Researcher: A loop tyrosine, contacted by both binder helices, is the landmark of this site on tyrosine decarboxylase from flowering plants (Mesangiospermae).

The target is: MWLVLRCYGIQGLRDHIRSHVRMAEAFEKMVKADERFKVVTDRKFALVCFRLRSQDKFGGADKQAANRLNRRLLEEVNAATSGPYMSSATVGGMFILRCAIGSTLTEEHHVSDAWKVVQDQATIILRNN

The starting 64-residue minibinder is: DEEEEIDLDLTEEEIEHYIEALDFQIDVLAENKSLSSAKLESILSNIEFNARIIKAYMEQKANQ

The two are predicted to dock like this:
């Protein structure tokens, strides 16, 4: 196992980081392209923070409903056999989703398929809300 | 010789990538209500990989 670091080399580790950053950029673009979601903070390294938007156009009164939907989305995505795994945080009373997509995938070309899993779960959740 | 070890020479910003990845993965495990078994195996393997990179970096930095 330790020989993995010797075989990887410094350039291999830098290429690995660059791959994760490229994946995060692609993932963030896909999140922004779906009207149901909002990117919450600027991307830091390869971590994208986002959430399903509140259905209440003007009220903070529906924060709890939006938080329940986002918690349910986290649970359903993480339970799926494919797609990414995600964590959460609470920022200003908002439950948000955190995803380092490169850390959940082995290959860059799977980013759009992984986002599709999140989208499909969101469709189901919003339909059944 | 004493220079046979691979010098990682990652910048602080680069090592922060692996620290943030580890932090993210531990958060996923802590919320572990619904994680599929395939994802559990993947995340544990990734945690081990990230921890080894961080350990190697810290050991090299301590020798400076």
């Amino acid at each position: 196992m330790w020989l993995v670091l010797r075989c990887y080399g410094i350039q291999g580790l830098r290429d690995h980081i660059r791959s994760h950053v490229r994946m995060a950029e692609a993932f963030e673009k896909m999140v922004k392209a779906d009207e149901r979601f909002k990117v919450v903070t600027d991307r830091k390294f390869a971590l994208v923070c986002f959430r399903l938007r509140s259905q209440d156009k003007f009220g903070g009164a529906d924060k709890q409903a939006a938080n329940r939907l986002n918690r349910r989305l986290l649970e359903e995505v993480n339970a799926a056999t494919s797609g990414p795994y995600m964590s959460s945080a609470t920022v200003g009373g908002m439950f948000i989703l955190r995803c380092a997509i490169g850390s959940t995938l082995t290959e860059e070309h799977h980013v759009s398929d992984a986002w599709k899993v999140v989208q499909d779960q969101a469709t189901i959740i919003l339909r059944n809300n | 010789d004493e220079e046979e070890e691979i010098d990682l020479d990652l910048t602080e910003e680069e090592i922060e990538h692996y620290i943030e990845a580890l932090d993210f993965q531990i958060d996923v495990l802590a919320e572990n209500k619904s994680l599929s078994s395939a994802k559990l195996e993947s995340i544990l393997s990734n945690i081990e990989f990230n921890a080894r990179i961080i350990k190697a970096y810290m050991e090299q930095k301590a020798n400076q």

Modeller: All structures and outcomes here are computed predictions, untested by experiment. Mutations are always in the binder, and each mutant is compared with its parent, the best design so far.

Researcher: In E5R+F49L, Glu5 starts out salt-bridged to target Arg6, and Phe49 lies against target Tyr8 and His16. Is the pair predicted to be affinity-enhancing, affinity-reducing or affinity-neutral?

Modeller: Affinity-reducing, by prediction, so the parent stays. No reliable pose emerges. The new arginine may repel target Arg6, but neither mutation is isolated.

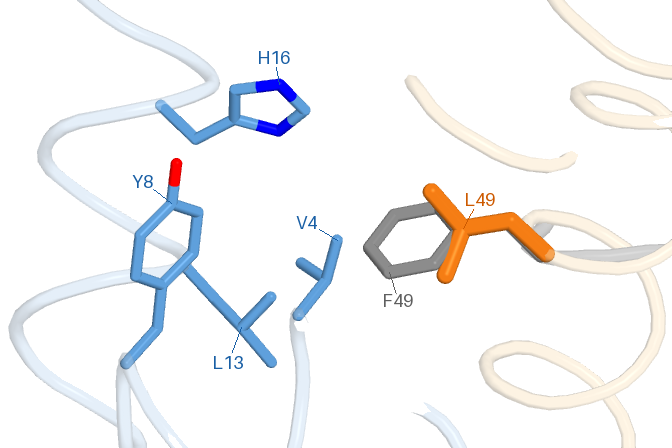
F49L near target Tyr8 and His16, with the old side chain gray, the new one orange and target residues blue. In every panel, a dashed line is a polar contact in that particular model; the description keeps to bonds found in a majority of the models.

Researcher: E31N+S36E+K39L+R52F changes Glu31, hydrogen-bonded to target Ser88; Ser36, bonded to target Asn78 and Ala80; and Arg52, against the target's N-terminus. Binder Lys39 bonds to the target backbone at Val77, Ala80, Ser82 and Pro84. Is the mutant predicted to bind more or less avidly?

Modeller: Far less avidly, the prediction suggests, with no dependable placement. Leucine cannot donate lysine's hydrogen bonds to backbone carbonyls, one plausible cause among several.

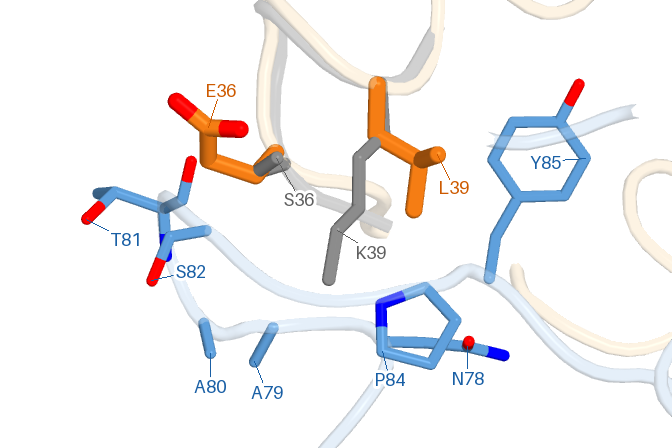
K39L and S36E, laid onto the parent's pose, near target Asn78, Ala80 and Tyr85.

Researcher: Would S34A+F49Y be preferred over the parent? Ser34 hydrogen-bonds to target Glu75 and Ala79, while Phe49 meets target Tyr8 and His16.

Modeller: No, the parent is predicted to bind better. Both replacements only graze the target, and binder Tyr18 loses its bond to target His16. That probably outweighs a new bond from binder Asn32 to target Asn78.

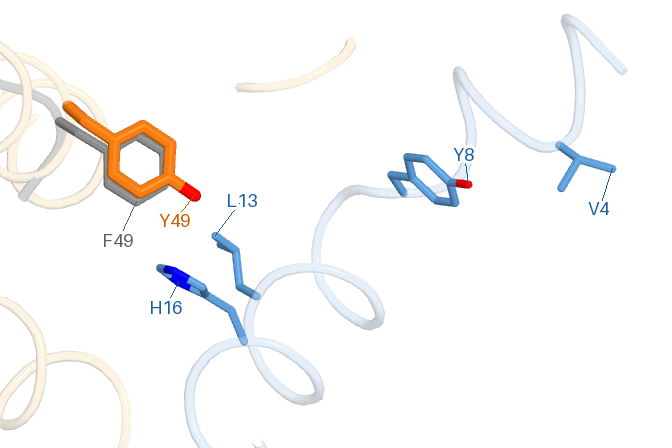
F49Y near target Tyr8, Leu13 and His16.

Researcher: How would you categorise Q25H+S36P? Gln25 just brushes target Tyr85 and Ser103, and Ser36 bonds to the target backbone at Asn78 and Ala80.

Modeller: Affinity-enhancing, as modelled, and it becomes the parent. His25 rests against target Tyr85 and hydrogen-bonds to it, while Pro36 fits against target Ala79 and Thr81. Binder Asn32 and Ser42 gain bonds to target Asn78 and Tyr85, respectively. Histidine's polar ring may suit the tyrosine, and proline may stiffen the binder's loop.

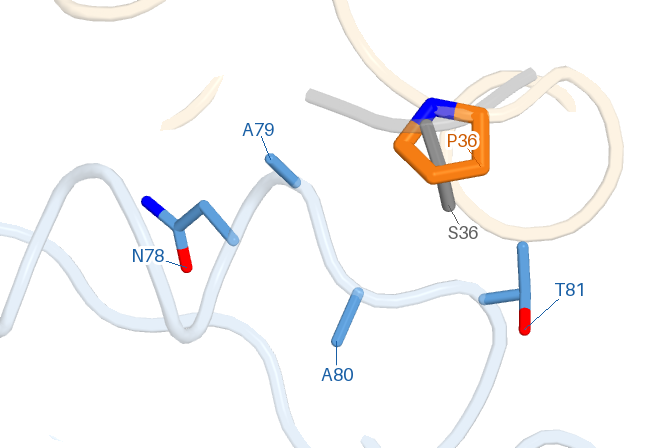
S36P near target Ala79 and Thr81.

Researcher: L10I+F49H alters Leu10, touching target Ile10, and Phe49, now against target Val4 and His16. Is the modelled binding more or less avid?

Modeller: Less avid, it is predicted. Binder Ile10 shifts to target Leu13, His49 scarcely reaches target His16, and binder Glu16 and Glu20 leave target Phe45. Poorer nonpolar packing may be responsible.

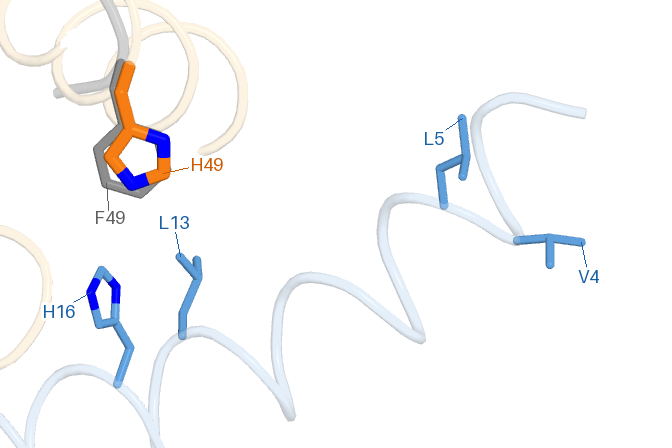
F49H near target Val4 and His16.

Researcher: Would D9Q+E14W+D23Q+K39Y be preferred? Asp9 bonds through its backbone to target Arg14, Glu14 and Asp23 pair with target Arg14 and Arg98, and Lys39 holds the backbone preceding target Tyr85.

Modeller: No, the parent is expected to bind far better. The mutant cannot be placed with confidence. Removing salt bridges and crowding lysine's site with a ring could both contribute.

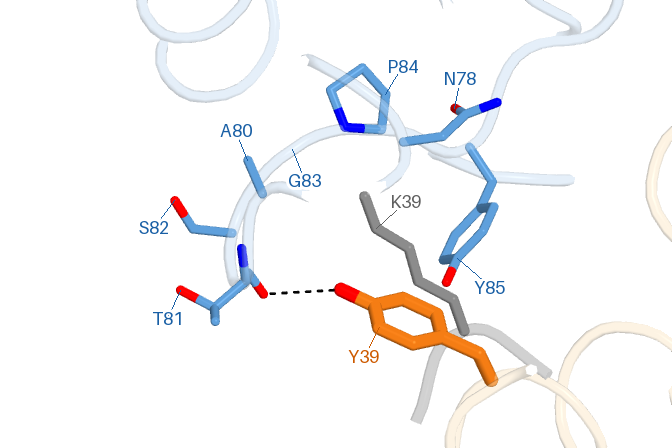
K39Y near target Ala80, Ser82 and Pro84.

Researcher: Categorise E16I+Y18V+F49N+I53V. Glu16 touches target Phe45, Tyr18 meets target Leu13 and Ile17, Phe49 meets target Val4 and His16, and Ile53 skims target Leu5 and Leu13.

Modeller: Affinity-neutral in the prediction, so it is not kept. Val53 settles against target Leu13, but the other replacements make only glancing contact. The contacts don't explain why those losses are tolerated.

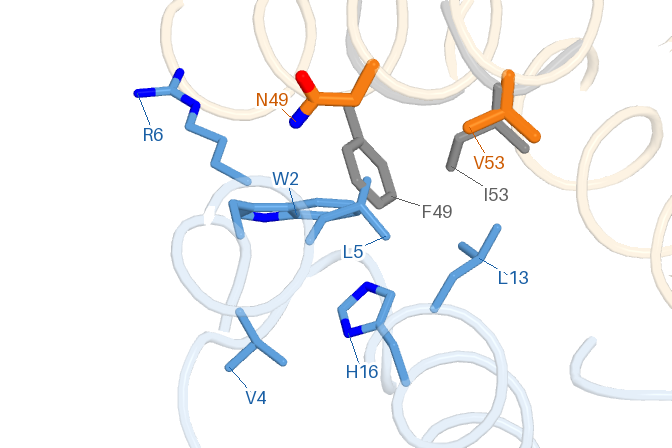
F49N and I53V near target Trp2, Arg6 and Leu13.

Researcher: After E5F+H17F+Y18F+E20V, is the design expected to bind more or less avidly? Glu5 now lacks a stable partner, His17 touches target Ile17 and His20, Tyr18 meets target Leu13 and Ile17, and Glu20 touches target Phe45.

Modeller: More avidly, by prediction, making this the parent. Phe17 adds target His16 and Phe45, Phe18 trades a hydrogen bond for contact with target His16, and Val20 reaches target Lys44, Phe45 and Leu47. Binder Phe5 finds no lasting partner. Fuller coverage of a largely nonpolar patch probably helps.

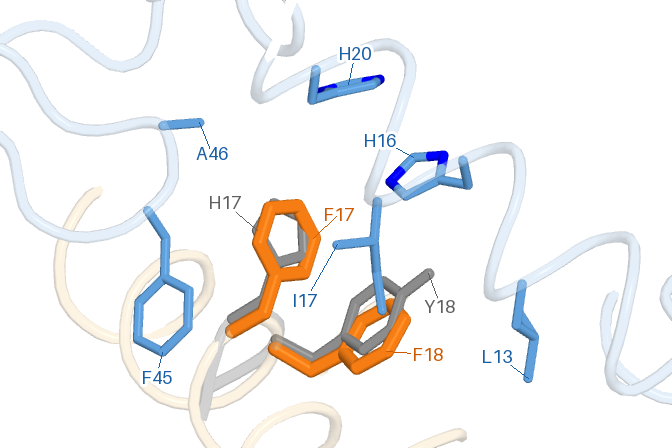
H17F and Y18F near target His16, Ile17 and Phe45.

Researcher: Would I6W+I43A be preferred, given that Ile6 rests on target Leu5 and Ile43 on target Tyr85?

Modeller: No; neither design is predicted to bind better. Trp6 and Ala43 keep those partners, and Ala43 adds a backbone hydrogen bond to target Tyr85. Both positions seem tolerant of these size changes.

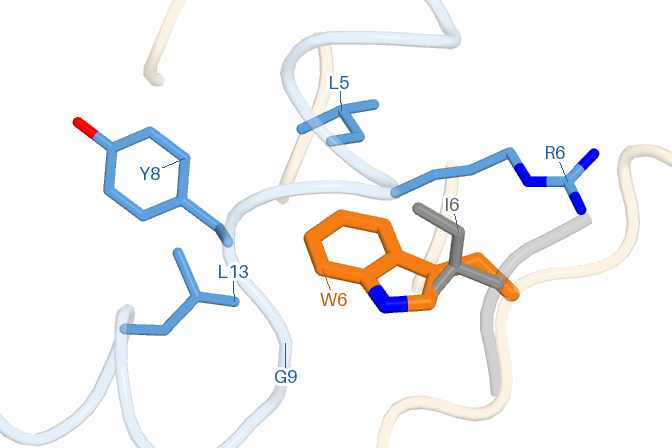
I6W near target Leu5 and Tyr8.

Researcher: Which category fits E16Y+H25S+D27N+F49L? Glu16 and Asp27 form salt bridges with target Lys44 and Arg98, His25 bonds to target Tyr85 and Ser103, and Phe49 contacts target Met1, Val4, Tyr8 and His16.

Modeller: Affinity-reducing, as computed. Both bridges go, Ser25 disengages and Leu49 hardly reaches the target, though Tyr16 lies on target Phe45. Binder Asp23 picks up target Arg98, apparently without making up the difference.

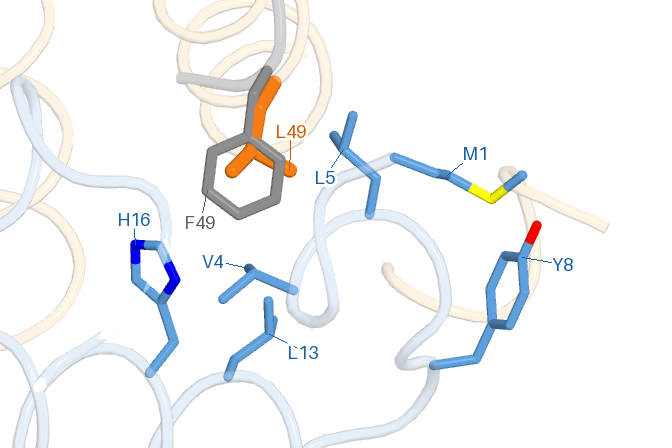
F49L near target Val4, Tyr8 and His16.

Researcher: In E3Y+A21E+E31Q+S42R, Glu3 and Ala21 have no consistent partners, Glu31 bonds to target Ser88, and Ser42 to target Tyr85. Is the computed binding more or less avid?

Modeller: More avid, the prediction says, and it becomes the parent. Tyr3 lies against target Arg6 and Tyr8, Glu21 bonds to target Ser103, Gln31 retains target Ser88, and Arg42 bonds to the backbone of target Thr104. Binder Glu2 and Glu4 gain backbone pairing with the target's Val4 to Arg6 stretch. That pairing and the longer polar side chains may share the credit.

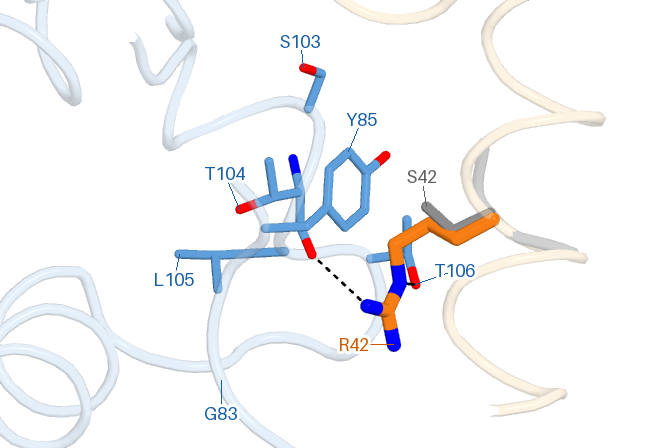
S42R near target Tyr85 and Thr104.

Researcher: Would E2D+E4Q be preferred? Besides their backbone pairing, Glu2 touches target Leu3 and Glu4 touches target Leu5.

Modeller: No; predicted binding is about equal, and the parent stays. Those packing contacts fade and Gln4 meets target Cys7, but the pairing survives, presumably because it uses main-chain atoms.

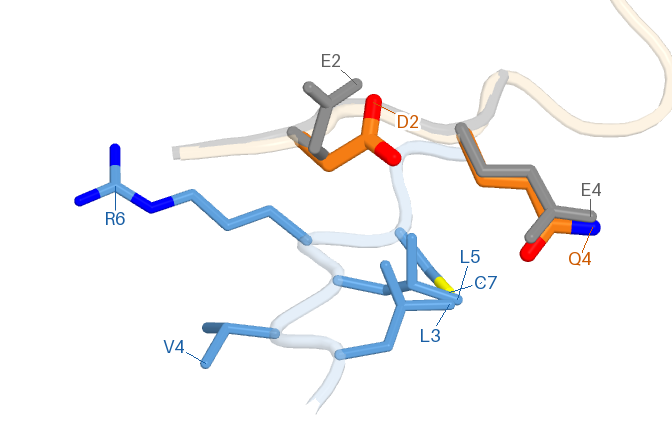
E2D and E4Q near target Val4, Arg6 and Cys7.

Researcher: Categorise D27N+I43A, where Asp27 pairs with target Arg98 and Ile43 leans on target Tyr85.

Modeller: Affinity-neutral, as modelled, and not carried forward. Asn27 loses the salt bridge, while Ala43 keeps target Tyr85 and adds a backbone bond. The bridge looks dispensable, perhaps because binder Asp23 can also serve that arginine.

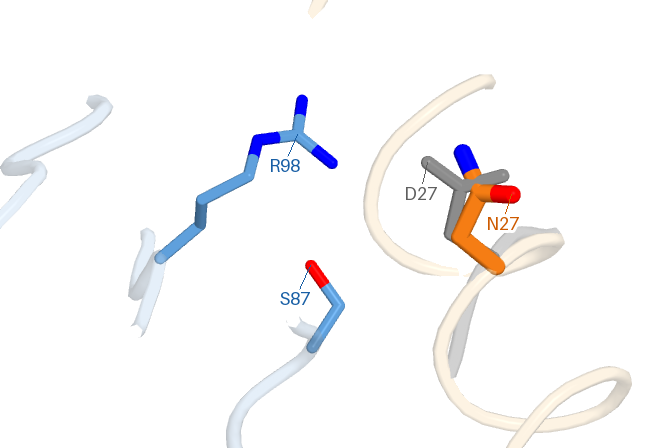
D27N near target Ser87 and Arg98.

Researcher: Is D1F+D9V+L35N+F49Y predicted to bind more or less avidly? Asp1 and Asp9 only skim the target, Leu35 rests on target Asn78, and Phe49 on target Tyr8 and His16.

Modeller: Less avidly, by prediction. Phe1, Val9 and Asn35 make faint contact, Tyr49 keeps only target His16, and binder Glu2 loses its backbone pairing. A loosened strand may be part of the cost.

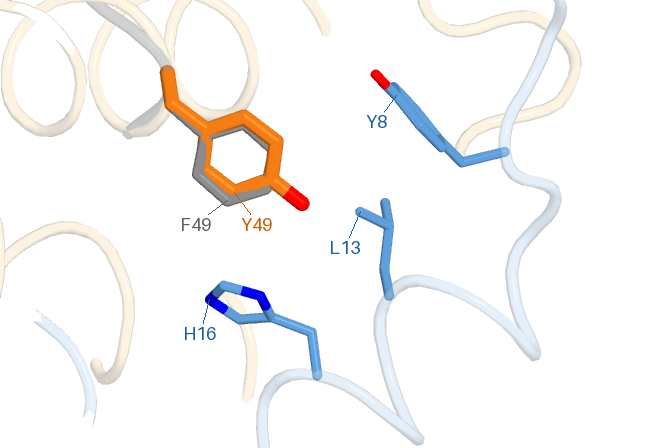
F49Y near target Tyr8 and His16.

Researcher: Would L10F+E16S+F24M+R42A be preferred? Leu10 touches target Ile10 and Leu13, Glu16 pairs with target Lys44, and Arg42 meets target Tyr85 and Thr104. Phe24 nestles among target Leu47, Tyr85 to Ser87, Arg98 to Ala100, and Thr104.

Modeller: No, the parent has better predicted binding. Phe10 keeps its partners, but Met24 retains only target Leu47, Ser87 and Ala100. Ser16 loses the salt bridge, Ala42 nearly disengages, and strand pairing diminishes. Methionine may fill the pocket less well than a ring, though its effect is not isolated.

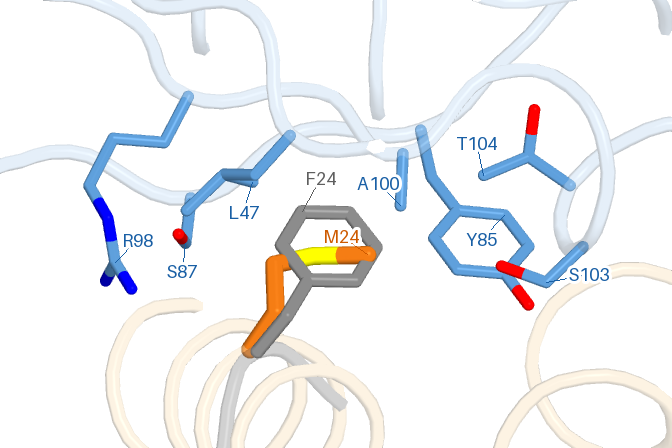
F24M near target Leu47, Tyr85 and Ala100.

Researcher: Categorise F17H+V20E+H25D+P36T. Phe17 and Val20 cover the patch around target Phe45, His25 bonds to target Tyr85 and Ser103, and Pro36 touches target Ala79 and Thr81.

Modeller: Affinity-reducing, the prediction indicates. His17 and Glu20 both lose target Phe45, Asp25 keeps only a bond to target Tyr85, and Thr36 sits loosely. This largely undoes earlier gains, consistent with a preference for close packing over added polarity here.

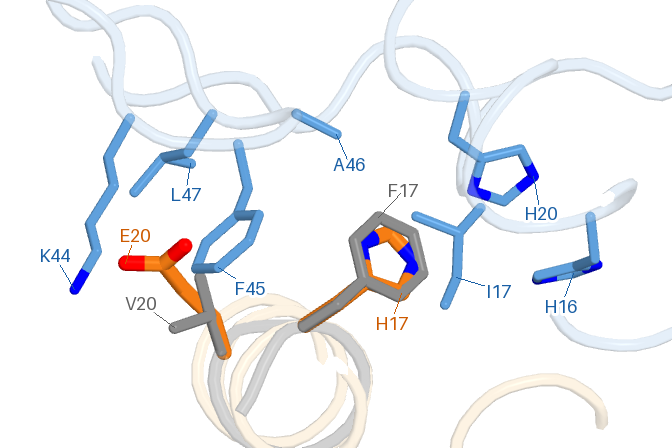
F17H and V20E near target His20, Phe45 and Leu47.

Researcher: After I6F+E14A+F18Y+I43T, is the predicted binding more or less avid? Ile6 pairs with the backbone of target Tyr8, Glu14 bridges to target Arg14, Phe18 covers target Leu13, His16 and Ile17, and Ile43 touches target Tyr85.

Modeller: Far less avid, by prediction, with no trustworthy pose to inspect. Losing binder Glu14 is a reasonable suspect, since the other positions have each tolerated some variation.

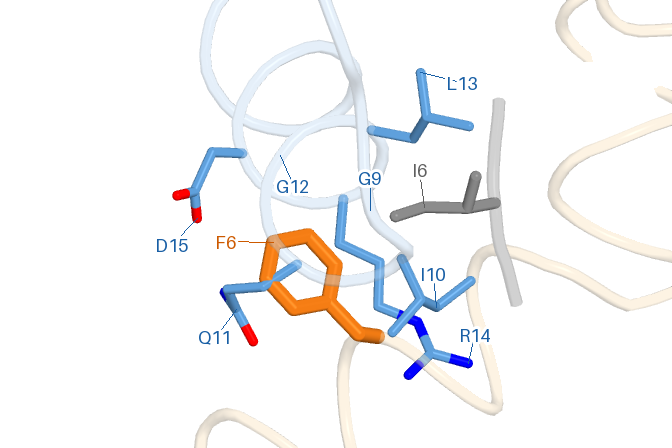
I6F, laid onto the parent's pose, near target Gly9, Ile10 and Leu13.

Researcher: Would E4Q+E14Y+L35T+N46A be preferred? Glu4 pairs with the target strand, Glu14 with target Arg14, Leu35 touches target Asn78, and Asn46 bonds to target Tyr85 and Ser103.

Modeller: No, the parent is modelled to bind far better. Tyr14 still lies against target Arg14 and Ile17, but without the salt bridge. Gln4 and Ala46 disengage, Thr35 nearly does, and strand pairing unravels. This again suggests that charge matters at binder position 14, though the other losses may contribute.

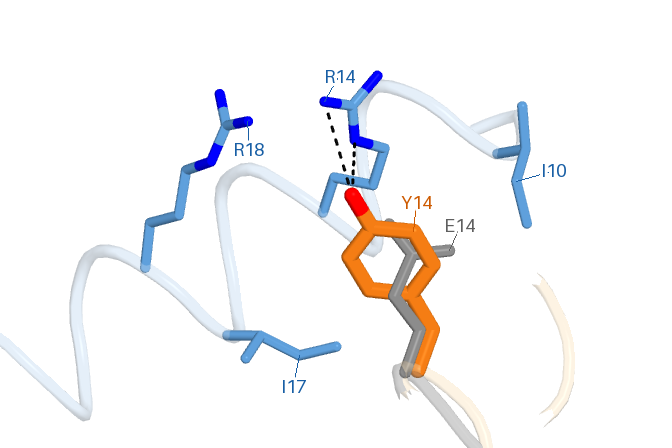
E14Y near target Arg14 and Ile17.

Researcher: Categorise F5I+F18L+L35N+K39V. Phe5 now touches target Tyr8 and Leu13, Phe18 covers target Leu13, His16 and Ile17, Leu35 meets target Asn78, and Lys39 holds the backbone preceding target Tyr85.

Modeller: Strongly affinity-reducing, by prediction. Ile5 moves to target Leu5, Leu18 only brushes target Ile17, and Asn35 disengages. Val39 touches target Tyr85 but lacks lysine's hydrogen bonds, a loss that probably compounds the thinner packing.

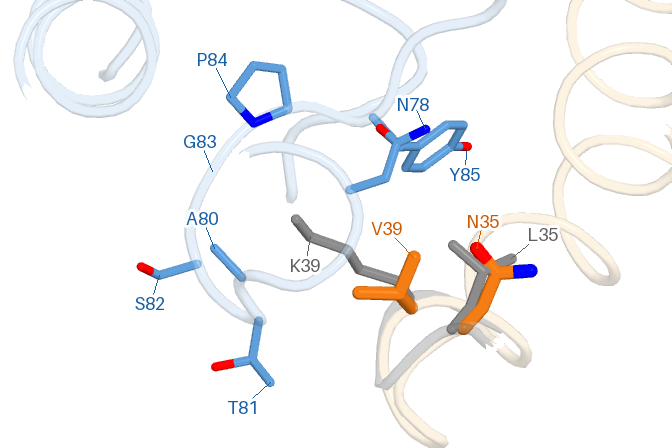
K39V and L35N near target Asn78, Ser82 and Tyr85.

Researcher: Which design is best overall?

Modeller: The one carrying Q25H+S36P, E5F+H17F+Y18F+E20V and E3Y+A21E+E31Q+S42R. It is predicted to bind far better than the start, with a confidently modelled interface.

Its sequence is: DEYEFIDLDLTEEEIEFFIVELDFHIDVLAQNKSLPSAKLERILSNIEFNARIIKAYMEQKANQ

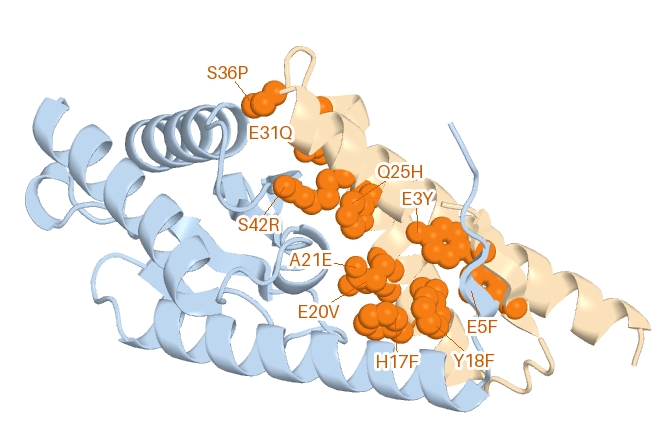
The final complex, with the target pale blue, the binder pale orange and side chains that differ from the start as orange spheres.

Researcher: What does this target want from a binder?

Modeller: The predictions favor surrounding target Tyr85. On the binder, that means a pocket-filling Phe24, a polar ring at His25, hydrogen bonding from Glu21, Arg42 and Asn46, and Pro36 in the connecting loop. They also favor nonpolar Phe17, Phe18 and Val20 over the patch around target Ile17 and Phe45, and a binder strand that pairs with the target's backbone while presenting aromatic Tyr3 and Phe5.

Above all, they favor keeping binder Lys39 for the target's backbone carbonyls and binder Glu14 for target Arg14. Every mutant replacing either fares far worse, though always alongside other mutations. They discourage polar replacements at binder positions 17 and 20 and, less firmly, replacing binder Phe49, since one such mutant holds level. Binder Asp27 and Ile43 appear more forgiving, accepting asparagine and alanine with no clear change in predicted binding.